# Mutating a minibinder against a lipocalin-like domain-containing protein

Target, a lipocalin-like domain-containing protein: MKHTLLPVILPFALLLSCTSATTTNTTTAVPITGTWQLVSGTTIAKGDSTTTDYTKGSRMIKIINDSHFAFLKHDLNSPKDSSNHFDAGGGSYTLTGNAYTEHLDYYADRNWEGKTFDFTVTISNDTLIQRGMEKVEGAGIDREIIERYVRVK

Starting binder: MDDAERRRMVEEQLELGAEYQRALRAARSGTATEADREAFEEARRRFIDLLEDLLQRYPANDRVVQEARTLLDQARRD

This is the structural model for those sequences.
């Protein structure tokens, strides 16, 4: 007696799709990398403000790569028989959206060296604006600063 | 110099700097008077005197010296 029953059972492969819900990225980081020249700095404390023009008598650049920043400042037109008033510093940074945190790991002023500063950064028409609070105990600093840079081509 | 004296110097620099920059704007306006020009020269002199005193009292490596030197150069040109 012939009974051929061959049910081909298709294996139901349960694909356990553990696609974790991708966390929605909130903000693309501001493209701050490059070489920037400081144009002006505004210092604000206790309702007073002072703006410094950084295009006359001196020049400062800030170089930002993928992990670190550095700045260099020197006098313009210093006579060869006088000191060039040089300033420089740098360190690492993090950037999330427009939240720019820099670590001033290298600086001559020991009250400032090793400090962390939180800034907001924006770019419009090749102008970088860096804004935030500086508080440096021992140096008497408790202020808001606004620095305006132009891209160096 | 102690922290309280340093804070007072930083505060005075900002206050005189703000006064100087207000007086400069008034003296350069299209409606500037002789009184406006005299007020500007006095505010400028007081600001320069403060900045020069600061440069004498702090080490050259101090951040406040670097900032004051830039402001002094600007004020002398104005």
């Amino acid at each position: 007696m012939k009974h051929t029953l061959l049910p081909v059972i298709l294996p139901f492969a349960l694909l356990l799709s553990c696609t974790s819900a991708t966390t929605t990225n909130t903000t693309t980081a501001v493209p701050i990398t490059g070489t920037w020249q400081l144009v002006s700095g505004t210092t604000i404390a206790k309702g007073d403000s002072t703006t410094t023009d950084y295009t006359k008598g001196s020049r400062m650049i800030k170089i930002i790569n993928d992990s670190h920043f550095a700045f260099l400042k020197h006098d313009l037109n210093s006579p060869k028989d006088s000191s060039n008033h040089f300033d420089a510093g740098g360190g690492s940074y993090t950037l999330t959206g427009n939240a720019y945190t820099e670590h001033l790991d290298y600086y001559a002023d020991r009250n400032w060296e090793g400090k962390t500063f939180d800034f907001t950064v924006t770019i419009s028409n090749d102008t970088l604006i860096q804004r935030g609070m500086e508080k440096v105990e021992g140096a008497g600093i408790d202020r808001e600063i606004i620095e305006r840079y132009v891209r160096v081509k | 110099m102690d922290d309280a004296e340093r804070r007072r110097m930083v505060e005075e620099q900002l206050e005189l700097g703000a006064e100087y920059q207000r007086a400069l704007r008034a003296a350069r306006s299209g409606t500037a008077t002789e009184a406006d020009r005299e007020a500007f020269e006095e505010a400028r002199r007081r600001f320069i005197d403060l900045l020069e005193d600061l440069l004498q009292r702090y080490p050259a490596n101090d951040r406040v010296v670097q900032e004051a030197r830039t402001l002094l150069d600007q004020a002398r040109r104005d």

All structures and binding outcomes here were computed rather than measured.

## Trial 1: R63K+T70S

In binder helix 3, Arg63 lay against target Tyr107, Asp109 and Trp112, while Thr70 contacted target Thr52 and Tyr54 and hydrogen-bonded to Lys73. The sequence containing R63K+T70S was predicted to bind more loosely than the starting design, which remained the current lead.

Lys63 kept the aromatic contacts but no longer packed against Asp109. Ser70 kept its hydrogen bond but lost Thr52 and Tyr54, suggesting that threonine's methyl group had supplied useful packing.

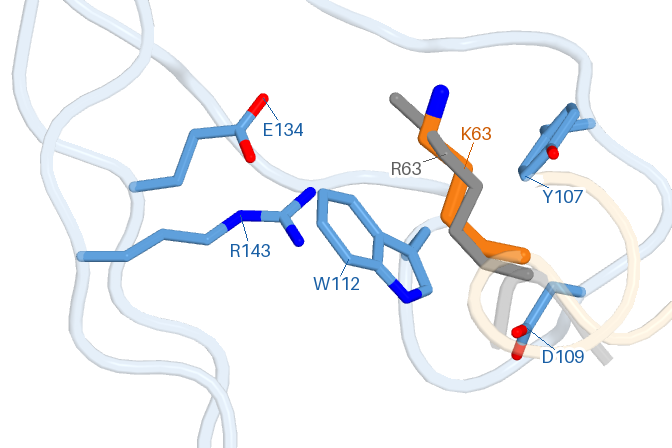
R63K near target Tyr107, Asp109 and Trp112, with the old side chain gray, the new one orange and target residues blue. Each close-up shows one of several predicted models, with close polar atoms joined by dashes; a bond that most other predictions lack is treated as absent in the text.

## Trial 2: R6T+E67D+Q74I+R77W

Binder Arg6, in helix 1, hydrogen-bonded to the backbone of target Gly138. In helix 3, Glu67 formed a salt bridge with target Arg143, and Gln74 and Arg77 bonded to the target backbone at Asp53 and Lys56. These mutations lowered predicted affinity sharply.

No reliable complex emerged. Disturbing so many polar anchors together may have been responsible.

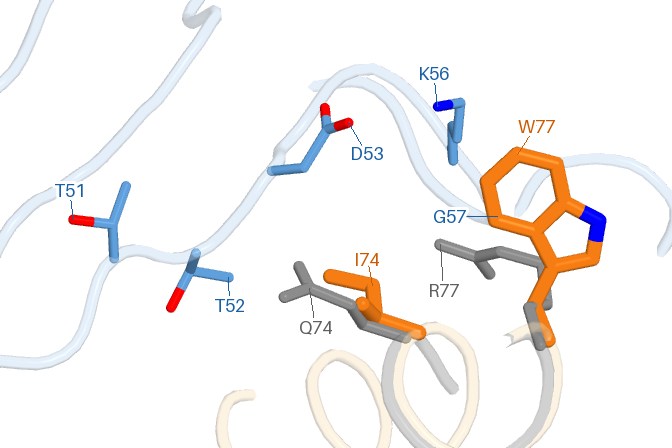
Q74I and R77W overlaid on the earlier pose, near target Asp53 and Lys56.

## Trial 3: A18P+T70S

Ala18, in binder helix 1, touched target Asp48 and made a backbone hydrogen bond to Thr50; Thr70 rested against target Thr52 and Tyr54. The variant, set against the current lead, was a far weaker predicted binder.

Its placement was uncertain, so contacts could not explain the loss.

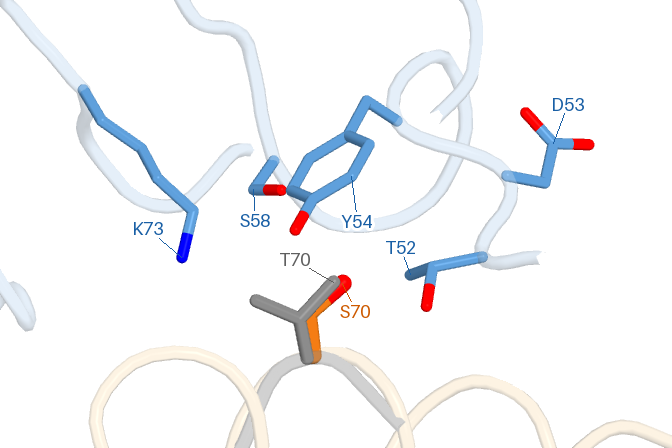
T70S overlaid on the earlier pose, near target Thr52, Tyr54 and Lys73.

## Trial 4: E11Y+A18F+L71F+R77E

Binder Glu11 paired with target Lys46, while Ala18, Leu71 and Arg77 met target Asp48, Thr52 and Lys56, respectively. Relative to the current lead, these mutations made the modelled interaction much weaker.

No dependable pose was found. Added aromatic bulk and the removal of a salt bridge were both plausible causes.

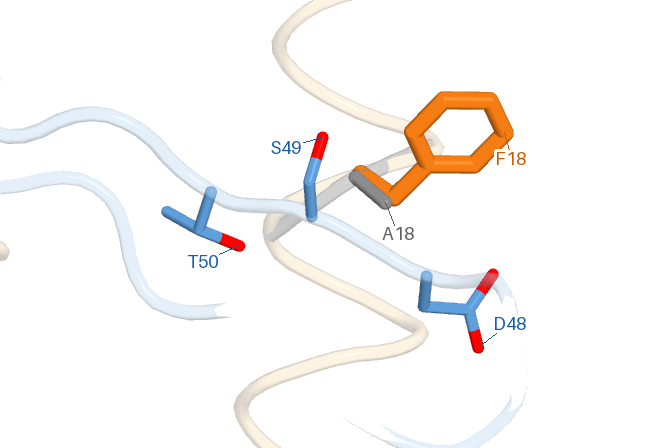
A18F overlaid on the earlier pose, beside target Asp48, Ser49 and Thr50.

## Trial 5: A18P+D49A

Binder Ala18 bordered target Asp48, whereas binder Asp49, in helix 2, had no lasting target contact. In the computational screen, A18P+D49A was predicted to weaken binding greatly.

Pro18 touched target Asp48 and Ser49, but binder Leu14 lost both, along with Thr43. Proline may have shifted the helix in a way that suited leucine poorly, although D49A could also have contributed.

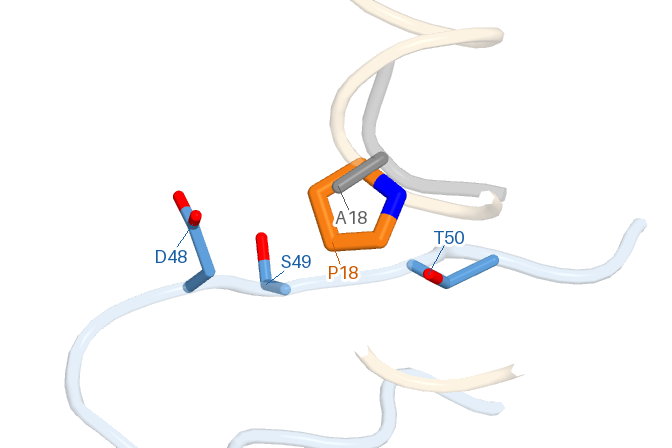
A18P beside target Asp48, Ser49 and Thr50.

## Trial 6: R6L+R77Q

Near opposite ends of the binder, Arg6 and Arg77 hydrogen-bonded to the target backbone at Gly138 and Lys56. The sequence containing R6L+R77Q was predicted to bind far more loosely.

The complex could not be placed with confidence. Leucine cannot donate a side-chain hydrogen bond and glutamine has less reach than arginine, so both anchors may have loosened.

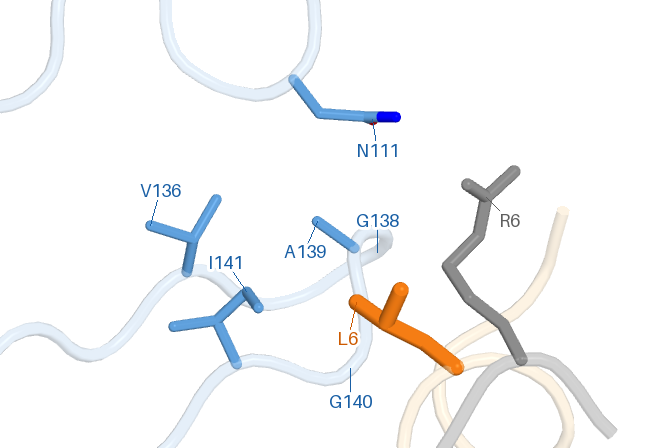
R6L overlaid on the earlier pose, near target Gly138, Ala139 and Ile141.

## Trial 7: A18F+E67R+R69F+Q74M

Binder Ala18 touched target Asp48, Glu67 paired with target Arg143, and Arg69 and Gln74 hydrogen-bonded to target His85 and the Asp53 backbone. Together, the mutations cut predicted affinity steeply.

No trustworthy structure resulted. Repulsion between binder Arg67 and target Arg143 was one possible cause, the removal of hydrogen-bonding groups another.

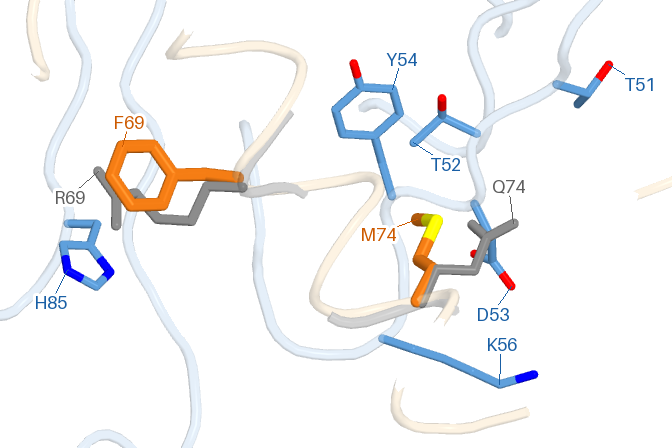
R69F and Q74M overlaid on the earlier pose, near target His85 and Asp53.

## Trial 8: D3E+L14E+Q21R+Q74E

In binder helix 1, Asp3 grazed target Gly138, and Leu14 nestled among target Thr43, Ala45, Asp48, Ser49 and Thr50. Binder Gln21 and Gln74 bonded to the target backbone at Thr51 and Asp53. Against the current lead, this variant was a much weaker predicted binder.

It adopted a different pose, in which none of the new residues held a stable contact. Burying glutamate beside target Asp48 would probably have been costly.

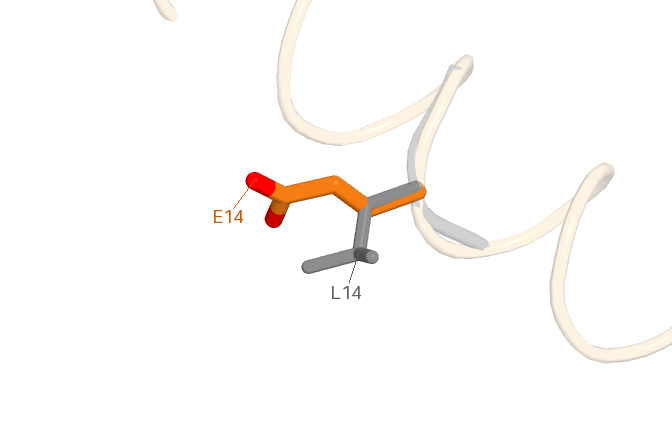
L14E with the old binder overlaid on the new pose, where no target residue lies close enough to draw.

## Trial 9: T70V+L71Q

Binder Thr70 contacted target Thr52, Tyr54 and Lys73, and its neighbor Leu71 also leaned on Thr52. Relative to the current lead, T70V+L71Q made the predicted interaction stronger, and both mutations were carried forward.

Val70 gave up the hydrogen bond to Lys73 but retained Thr52 and Tyr54, while Gln71 only brushed target Thr50 and Thr52. Valine resembles threonine with a methyl replacing the hydroxyl. Given the serine results, nonpolar packing seemed more valuable here than the hydrogen bond, though neither mutation was tested alone.

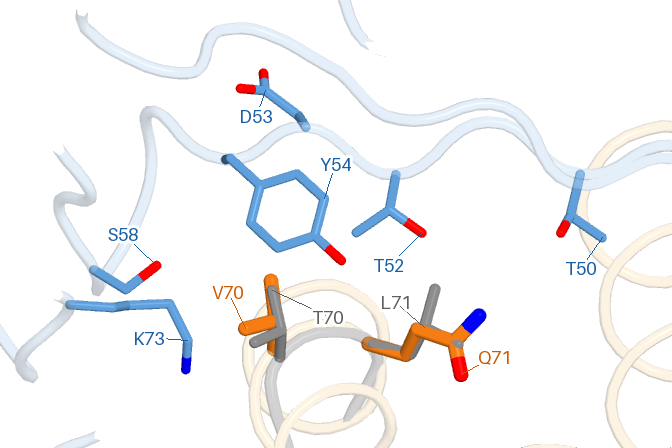
T70V and L71Q near target Thr50, Thr52, Tyr54 and Lys73.

## Trial 10: N61H+E67I

Asn61, in a binder loop, touched target Ala108, and Glu67 paired with target Arg143. The screen predicted that N61H+E67I would weaken binding greatly.

His61 preserved the Ala108 contact, but Ile67 only skimmed target Tyr54 and Arg143. Losing the salt bridge was the likeliest cause, and hydrogen bonds gained elsewhere apparently did not compensate.

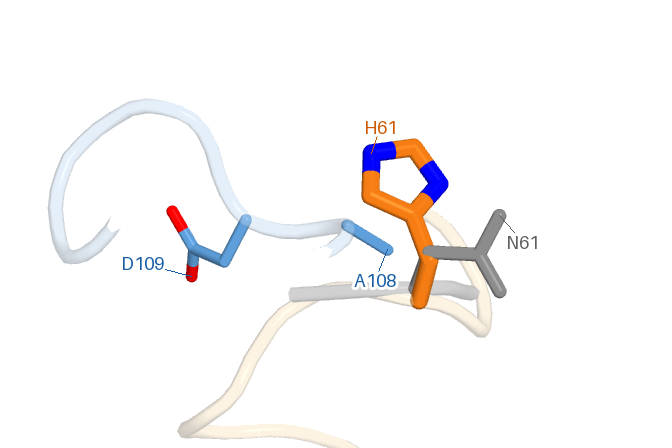
N61H beside target Ala108 and Asp109.

## Trial 11: R6S+G17Q+Q21Y+Q66Y

Binder Arg6, Gln21 and Gln66 hydrogen-bonded to the target backbone at Gly138, Thr51 and Phe86, while Gly17 lay just within reach of target Thr50. The sequence containing these mutations was expected to bind far more loosely.

Its docking was unresolved. Lost backbone bonds or crowding by larger side chains could have been responsible.

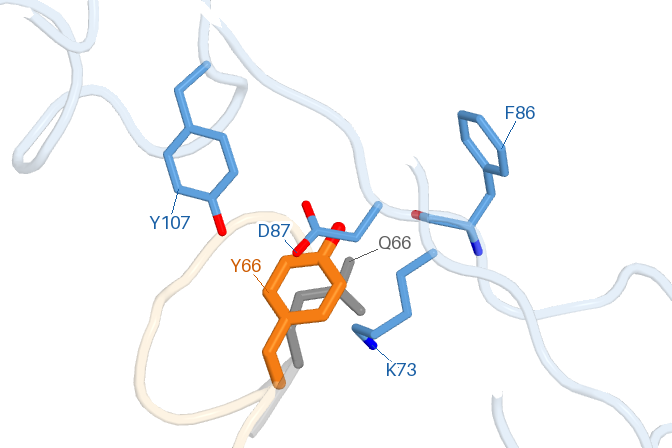
Q66Y overlaid on the earlier pose, near target Lys73, Phe86 and Asp87.

## Trial 12: E11K+L14I+R22L+D73S

Binder Glu11 paired with target Lys46, and Leu14 covered the patch around target Ala45. Binder Arg22 made slight contact with target Asp48, as did Asp73 with target Lys56 and Gly57. This combination lowered predicted affinity.

Lys11 lost the salt bridge, Ile14 lost Ala45 and Thr50 packing despite a backbone bond to Thr50, and Leu22 and Ser73 made no persistent contact. Facing Lys46 with another positive charge probably contributed.

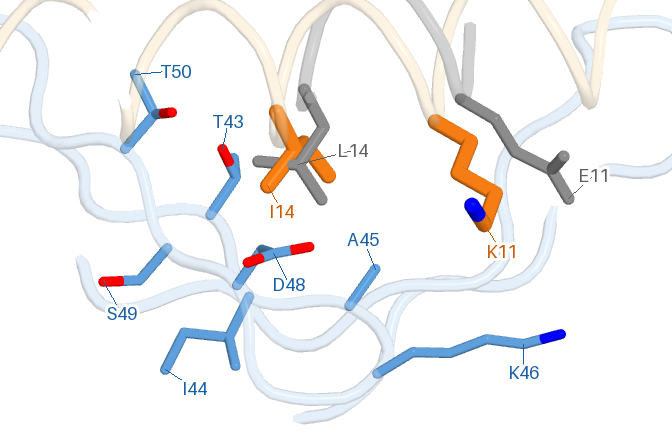
L14I and E11K near target Thr43, Ala45, Lys46 and Asp48.

## Trial 13: L14S+Q66R

Binder Leu14 lay across target Thr43, Ala45 and Asp48 to Thr50, while Gln66 met target Asp87 and the Phe86 backbone. The variant, set against the current lead, was a weaker predicted binder.

Arg66 traded its bond to Phe86 for a salt bridge with Asp87, but little Ser14 scarcely reached the target. The lost packing probably outweighed the new charge pair.

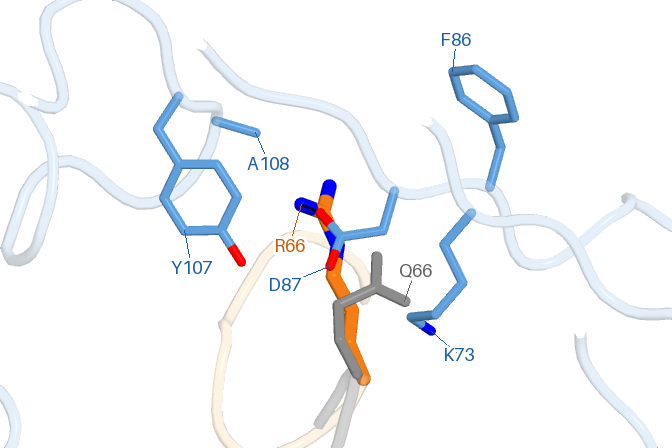
Q66R near target Phe86 and Asp87.

## Trial 14: E67R+Q74F

Binder Glu67 paired with target Arg143, while Gln74 now only grazed target Lys56. Relative to the current lead, E67R+Q74F made the computed interaction far weaker.

No credible pose emerged. Every variant lacking Glu67 had fared very poorly, suggesting that its charge and reach mattered, though it was never mutated alone.

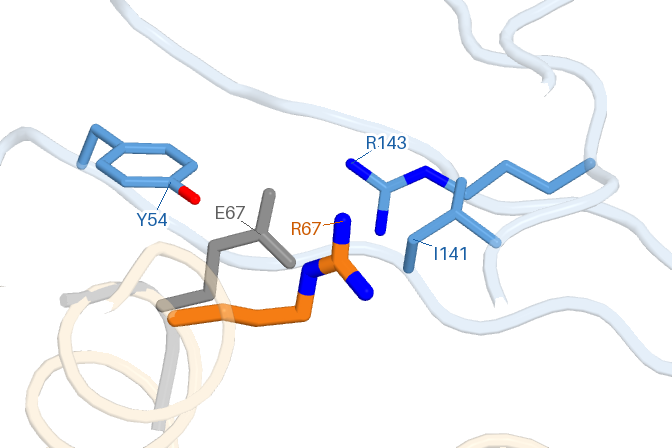
E67R overlaid on the earlier pose, near target Tyr54, Ile141 and Arg143.

## Trial 15: G17L+D62E+R63P+V70Q

Binder Gly17 bordered target Thr50, Asp62 sat against target Asp109, Arg63 lay on target Tyr107 and Trp112, and Val70 met target Thr52 and Tyr54. In the screen, these mutations were predicted to weaken binding severely.

The binding mode was uncertain. Proline could hardly have matched arginine's reach across the aromatic rings, and glutamine may have suited valine's site poorly.

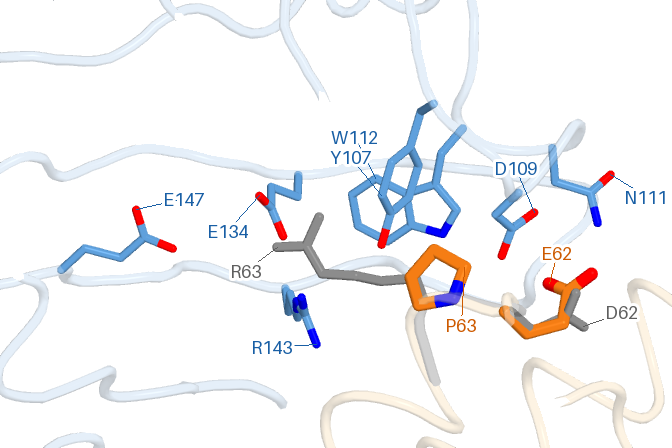
R63P and D62E overlaid on the earlier pose, near target Tyr107, Asp109 and Trp112.

## Trial 16: E11Q+V70A+Q74F+R77M

Binder Glu11 paired with target Lys46, Val70 contacted target Thr52 and Tyr54, and Gln74 and Arg77 lightly touched target Lys56. The sequence containing these mutations was predicted to bind more loosely.

Phe74 and Met77 settled against Lys56, but Gln11 lost the salt bridge and Ala70 lost Thr52. Those losses apparently dominated. Since Phe74 permitted a defined pose here, E67R became the stronger suspect in trial 14.

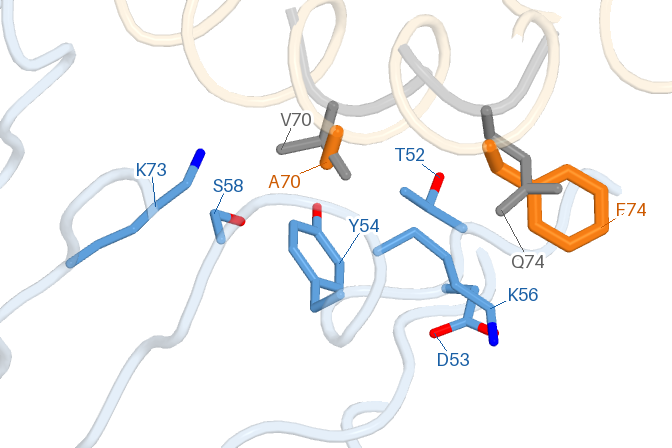
V70A and Q74F near target Thr52, Asp53, Tyr54 and Lys56.

## Trial 17: L14Y+A18P+N61Q+Q71L

Binder Leu14 covered the patch around target Ala45, Ala18 touched target Asp48, Asn61 met target Ala108, and Gln71 brushed target Thr50 and Thr52. These mutations raised predicted affinity, and the variant became the current lead.

Tyr14 spanned target Ala45 and Arg143, while Pro18 contacted Asp48 and Ser49, which leucine had covered. Gln61 kept Ala108, and the restored Leu71 regained its hold on Thr52. Proline had fared badly alongside Leu14, so tyrosine and proline may have complemented each other, but no mutation could be credited individually.

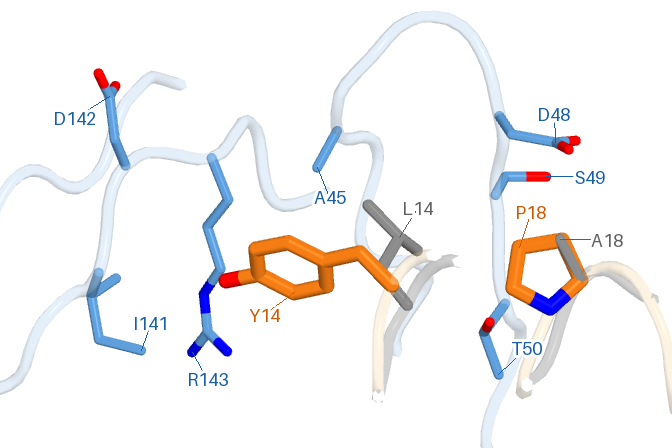
L14Y and A18P near target Ala45, Asp48, Ser49 and Arg143.

## What the target wants from a binder

The best design carried L14Y+A18P+N61Q+T70V. Its interface was confidently modelled, and its predicted binding was far stronger than that of the starting design.

Final binder: MDDAERRRMVEEQYELGPEYQRALRAARSGTATEADREAFEEARRRFIDLLEDLLQRYPAQDRVVQEARVLLDQARRD

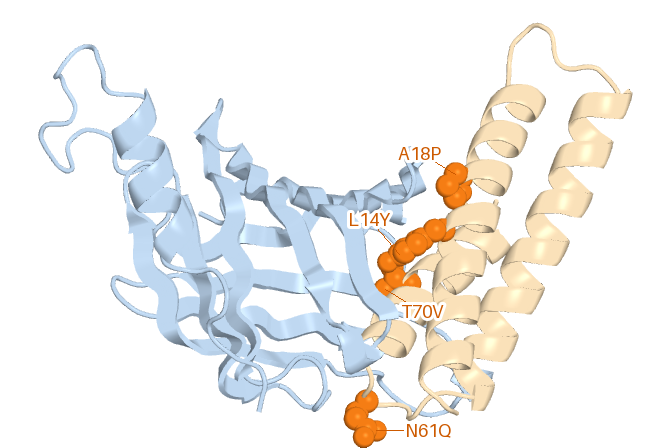
The whole final complex, with the target pale blue, the binder pale orange and side chains differing from the start as orange spheres.

Binder helices 1 and 3 carried most of the interface. The predictions favored acidic side chains at binder positions 11 and 67, facing target Lys46 and Arg143. They favored a large, mostly nonpolar residue at 14, with proline at 18 succeeding only alongside Tyr14, and valine and leucine at 70 and 71 against target Thr52, with Val70 also meeting Tyr54. The best design also retained binder Arg6 against target Ala139, Arg63 across target Tyr107 and Trp112, and hydrogen-bonding side chains at 21, 66, 69 and 74.

The predictions argued against removing either salt bridge, placing a small or charged residue at 14, shrinking position 70, or replacing several polar anchors at once. Because mutations always came in groups, each of these preferences remained an inference.